Nanobody replacements against an Enterococcus DUF3173 protein

The target is a DUF3173 domain-containing protein from Enterococcus.

Target sequence: MLTISVDDLVKMGYPKQTAQNIYKQVRYNLVADGYNIYKNKQIRQVPTKAVEKVLGYSLSGDTEGEKNAQN

Starting nanobody sequence: QVQLVESGGGSVQPGESLRLSCQASGRADTLTYLAWYRQAPGKQRELVARIIADRFIKYGDSAWGRFTISRDNTRNTVYLQMTSLNVEDTAVYYCNGRTHPLPPFPGAENYWGRGTQVTVSS

Structure prediction before any mutation:
Amino acid sequence: MLTISVDDLVKMGYPKQTAQNIYKQVRYNLVADGYNIYKNKQIRQVPTKAVEKVLGYSLSGDTEGEKNAQN
Amino acid sequence: QVQLVESGGGSVQPGESLRLSCQASGRADTLTYLAWYRQAPGKQRELVARIIADRFIKYGDSAWGRFTISRDNTRNTVYLQMTSLNVEDTAVYYCNGRTHPLPPFPGAENYWGRGTQVTVSS
């Protein structure tokens, strides 16, 4: 899936307030990068890659937790 | 508490297929990350496949194109369908379940099954 919502973040295991804060930060980053459509608070999905950048965790690539699952 | 029990391992010849199952019990609904890992003798445990939030699937390099992870929510079971097996796939395969995909997340829990042996030999 190419986009993520607050509900998707909650399903990943983030508490609701944390998921909302992550989503808000992603939206602010997108606006700062010139994507002014994300000023519209009615938009409820953001690109997955923008979320990964905030999380520091790749949903489709290598992550610390996956690489370090050796014991 | 969550318990994970793997099954379906065994001995097969190169080119054959095998399906592994992992039955989750207890508070299995709290698991948001489900994965298969494997460890061959003398090697580090490596990711084979994982699924996050029933949606984000990733395969390890050795599994890509040959293995499929899937889940049956009615049975609380996760599967690994393995095809085109070769001798390098010989390993103990472990089911892994986590309540959060990031290990350092506060309160995250991480569960491992006992493993099931897969042996590929002529």

All structures and binding effects described here are computed predictions, not measurements.

Does the binder replacement T99->I sacrifice binding strength?

Prediction: Yes, strength is sacrificed, and the starting design remains the incumbent, the best so far. In CDR3, T99 only grazes target M12 and G13. The mutant cannot be placed reliably on the target, and such light contacts do not explain the loss.

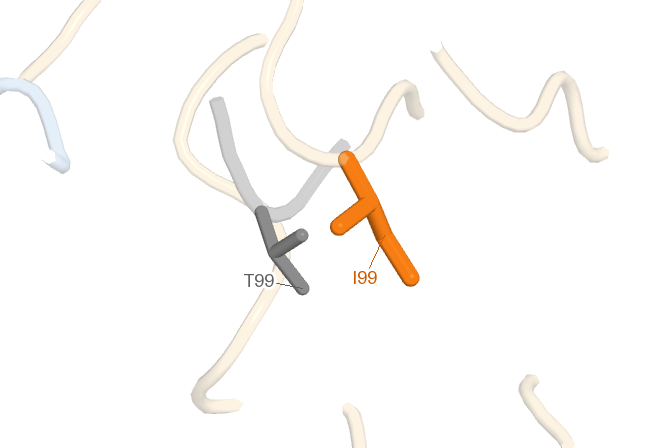
T99->I, with the old side chain gray and the new one orange; target residues, blue in close-ups, are too distant to appear here. In every panel, a dashed line is a polar contact in that particular model; the text follows the consensus of the predictions, so the two can differ.

How is the thermodynamic favourability of binding affected by K58->A/T99->P?

Prediction: It goes down. In CDR2, K58 lies against target G61, hydrogen-bonds to its backbone and forms a salt bridge with target E66. Alanine cannot make those polar contacts, and proline may constrain CDR3, but the mutant's pose is uncertain and either replacement could be responsible.

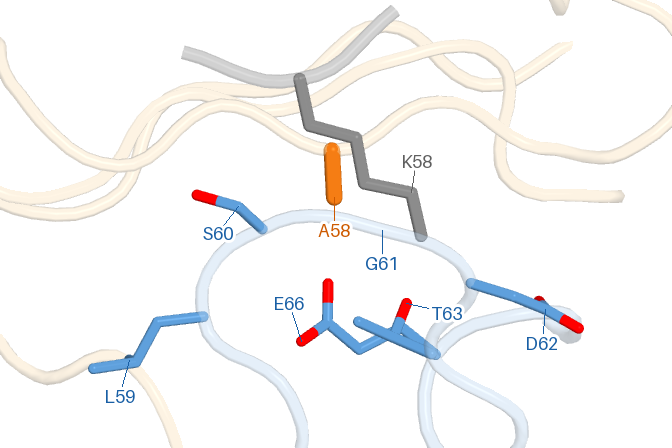
K58->A beside target L59 through T63 and E66.

Would the I52->P mutant bind better or worse than the incumbent?

Prediction: Worse. The CDR2 residue I52 rests against target M12 and Y57, a natural setting for a branched hydrocarbon. No dependable pose emerges with proline, which probably covers less of this patch and may distort the loop.

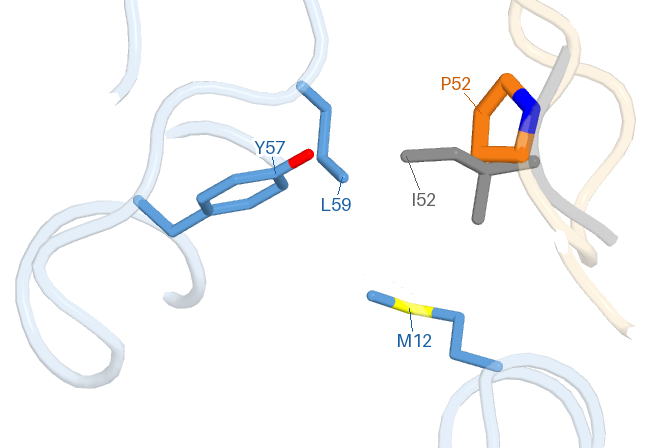
I52->P laid onto the earlier pose, with target M12, Y57 and L59.

Does K58->H/R98->S cost binding strength?

Prediction: Yes, binding weakens, and the mutant's position is unresolved. Histidine, shorter and mostly neutral, is unlikely to keep the salt bridge from binder K58 to target E66. R98 in CDR3 only brushes target A69, but its share in the loss cannot be separated.

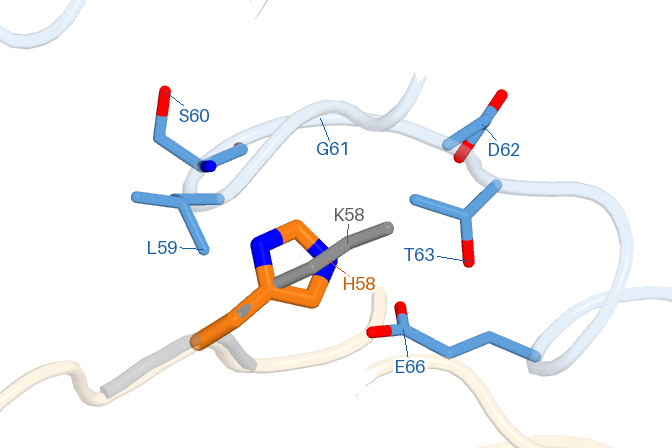
K58->H laid onto the earlier pose, with target L59 through T63 and E66.

What does P104->N do to the favourability of binding?

Prediction: It goes up, and this mutant becomes the incumbent. Neither residue at this CDR3 position keeps a steady hold on the target, so direct contacts do not explain the gain. Removing the proline ring may let the loop settle differently.

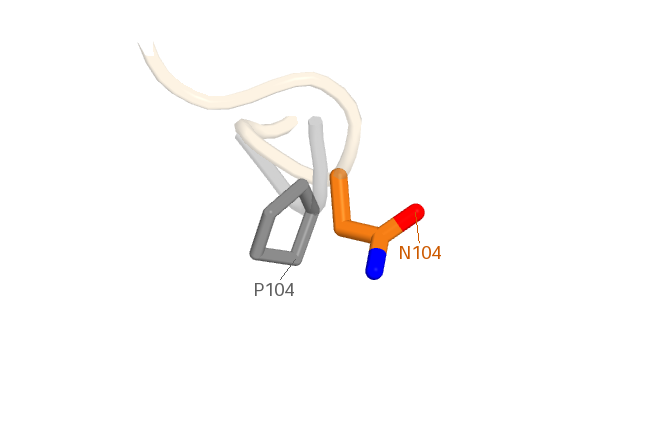
P104->N, with the old binder laid onto the new pose and no target residue near enough to draw.

Would K58->A/P101->L bind better or worse than the incumbent?

Prediction: Better, and both replacements are carried forward. In CDR3, P101 touches target M12 and Y57; leucine keeps both, reaches target Y14 and makes a backbone-to-backbone hydrogen bond with M12. A longer nonpolar side chain plausibly suits this methionine and aromatic patch.

Binder K58 only skims target S58 and L59 in the N104 design, so alanine, which grazes target G61 and T63, may give up little. Elsewhere, binder T32 moves its hydrogen bond from the backbone of target M12 to that of K11, and binder I52 leaves M12. Neither replacement can be credited alone.

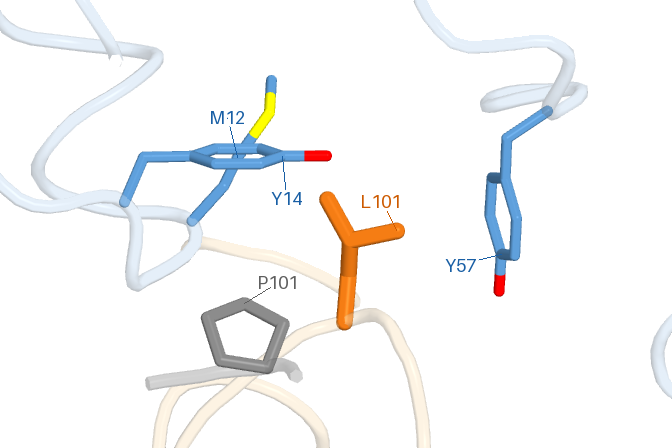
P101->L with target M12, Y14 and Y57.

Does N104->D sacrifice binding strength?

Prediction: No, strength is about the same, and the incumbent keeps N104. Asparagine makes only glancing contact with target N71, and aspartate has no lasting partner, which may be why the added charge matters little.

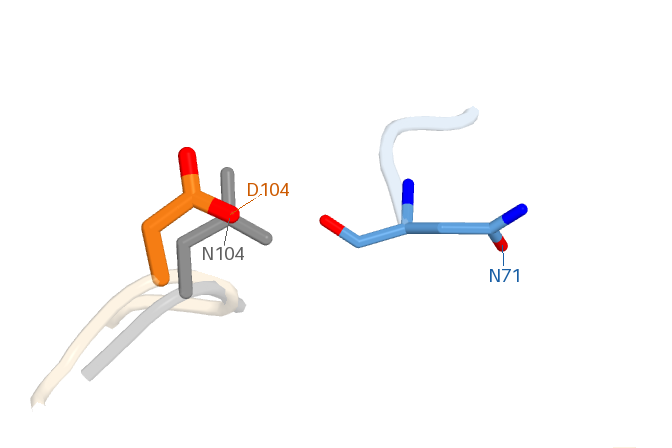
N104->D with target N71.

How does A53->E affect the thermodynamic favourability of binding?

Prediction: It drops steeply, leaving no trustworthy pose. A53 in CDR2 sits against target K11. Although glutamate might seem a good partner for lysine, the site probably lacks room for a long, charged side chain.

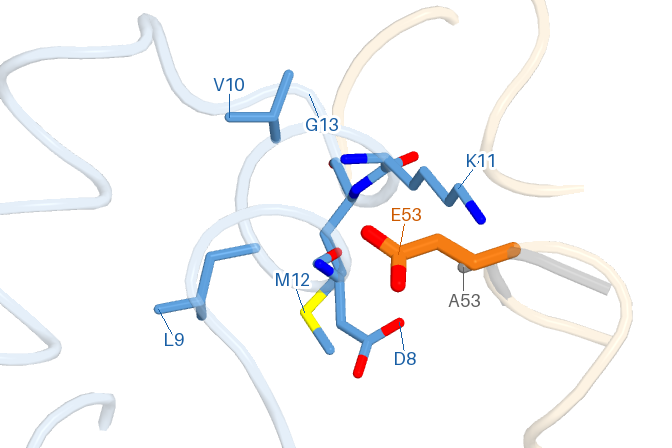
A53->E laid onto the earlier pose, with target D8 through G13.

Would the T32->F/I57->L mutant bind better or worse than the incumbent?

Prediction: Far worse, with no reliable placement. In CDR1, T32 hydrogen-bonds to the backbone of target K11 and leans on target M12, whereas I57 in CDR2 scarcely reaches target G61. Crowding by the phenyl ring is a plausible cause, though the pair does not isolate it.

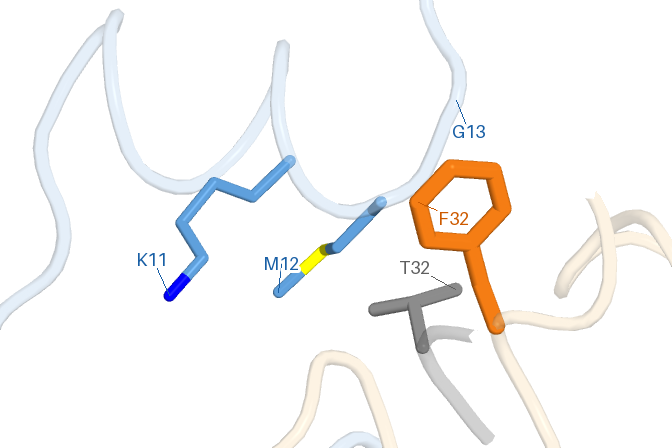
T32->F with target K11, M12 and G13.

Does T32->S give up binding strength?

Prediction: No, strength improves, and S32 joins the incumbent. Serine keeps the hydrogen bond to the backbone of target K11 and the contact with M12, and adds a bond to the backbone of target G13. Binder I52 also gains contact with target L59. Shedding a methyl group may allow a closer fit against the target's main chain.

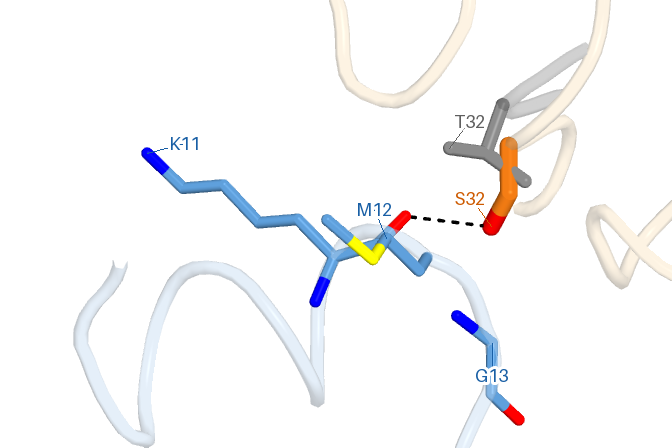
T32->S with target K11, M12 and G13.

How is the favourability of binding affected by R55->K?

Prediction: It rises, and K55 is kept. Both residues at this CDR2 position form a salt bridge with target D8 and hydrogen-bond to the backbone of target T3, but lysine also lies against target L2. Binder F56 gains target T48, while binder A53 loses target M12. The slimmer side chain seems to fit better while preserving the charge pairing.

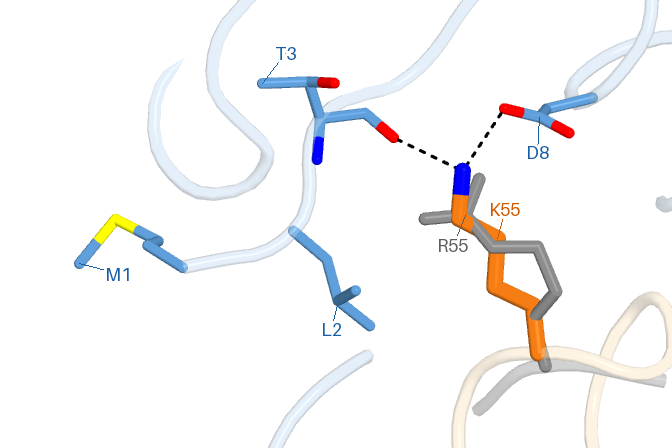
R55->K with target M1, L2, T3 and D8.

Would Y33->H/N110->R bind better or worse than the incumbent?

Prediction: Much worse, and no clear binding arrangement emerges. Y33 in CDR1 hydrogen-bonds to target E66, which the shorter histidine may not reach. N110 in CDR3 only brushes target Q70 and N71, but arginine's bulk and charge could also contribute.

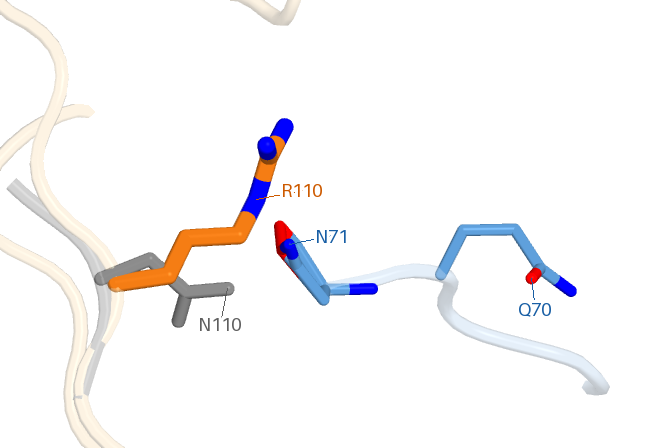
N110->R laid onto the earlier pose, with target Q70 and N71.

Does H100->L sacrifice binding strength?

Prediction: Yes, a great deal. H100 in CDR3 nestles against target G13 and Y14, and the mutant cannot be positioned with confidence. A flat, polar ring apparently fits here in a way that branched leucine cannot.

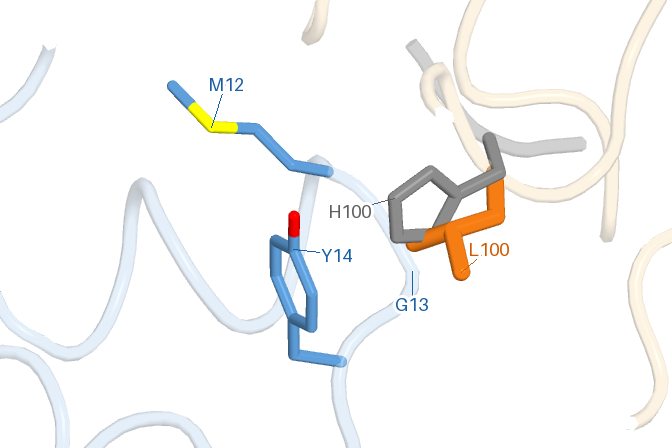
H100->L with target M12, G13 and Y14.

What happens to the thermodynamic favourability of binding with Y33->D?

Prediction: It falls sharply, and the pose becomes uncertain. The binder loses the tyrosine that hydrogen-bonds to target E66 and gains a negative charge that probably repels that glutamate. Together with the histidine-containing mutant, this suggests that tyrosine's reach matters.

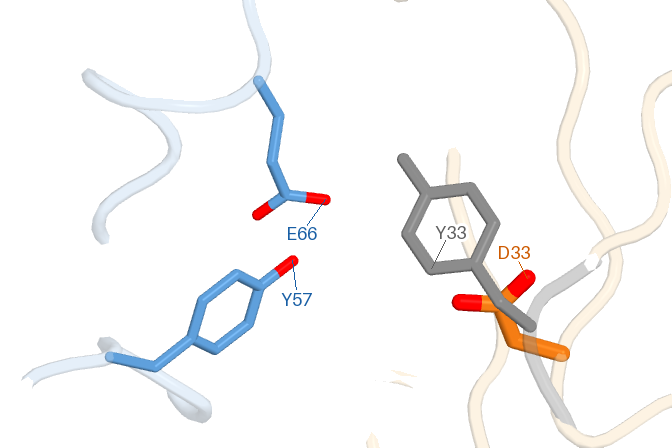
Y33->D laid onto the earlier pose, with target Y57 and E66.

Would the S32->G mutant bind better or worse than the incumbent?

Prediction: Neither; it is about the same, so S32 stays. Glycine merely grazes target K11, giving up serine's hydrogen bonds to target K11 and G13 and its contact with M12. Binder L101 also loses target Y14. The contacts do not explain the tie, which suggests that smallness matters more here than hydrogen bonding.

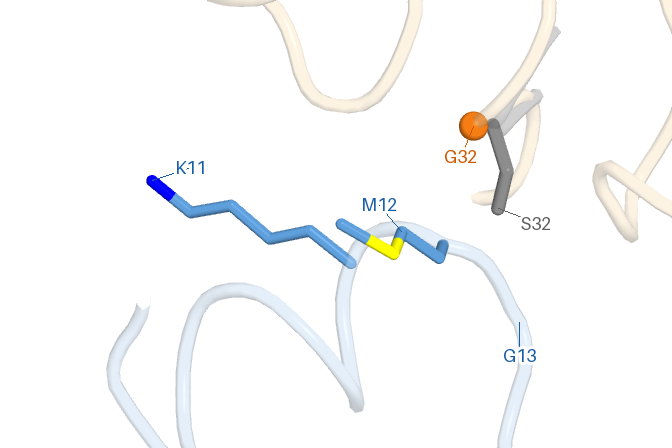
S32->G with target K11, M12 and G13.

Does L101->G cost binding strength?

Prediction: Yes, binding weakens, and L101 stays. Glycine retains the backbone hydrogen bond with target M12 but loses the packing against target M12, Y14 and Y57, pointing to a real role for leucine's side chain. Binder I52 and A53 move onto target M12 and binder P103 onto target Y57, but I52 leaves target Y57 and L59, and binder S32 loses its bond to target G13.

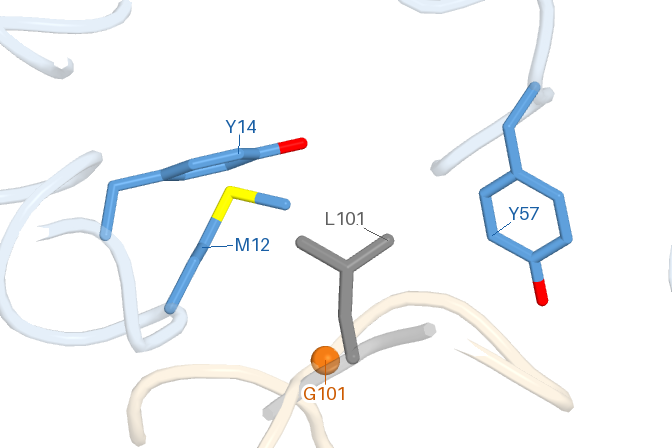
L101->G with target M12, Y14 and Y57.

Which design is best overall?

Prediction: The one carrying T32->S/R55->K/K58->A/P101->L/P104->N. It is expected to bind far better than the start, with moderate confidence in its modelled interface.

Final sequence: QVQLVESGGGSVQPGESLRLSCQASGRADTLSYLAWYRQAPGKQRELVARIIADKFIAYGDSAWGRFTISRDNTRNTVYLQMTSLNVEDTAVYYCNGRTHLLPNFPGAENYWGRGTQVTVSS

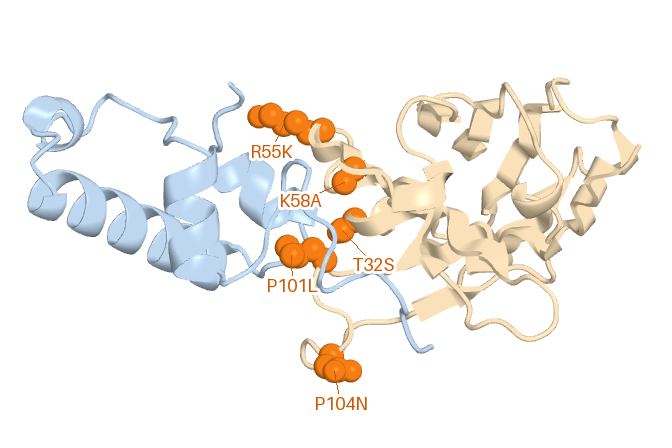
The whole final complex, target pale blue and binder pale orange, with side chains that differ from the start as orange spheres.

What does this target want from a binder?

The predictions favour nonpolar cover for target M12, Y14, Y57 and L59, shared among binder L101, I52 and the untested F56, L102 and F105. Beside target K11 through Y14, they favour small residues at binder positions 32 and 53 and histidine at 100.

The target's modelled charges meet complementary partners: binder K55 for target D8, binder Y33 and the untested R50 for target E66, and the untested binder D61 for target K67. Framework Y37 and L47, also unvaried, hold the target's tail. At binder position 104, asparagine or aspartate is preferred to proline.

The predictions argue against proline at binder position 52, glutamate at 53, aspartate at 33, isoleucine at 99, leucine at 100 and glycine at 101. Bulk at 32 also looks unfavourable, though it is tested only alongside another replacement.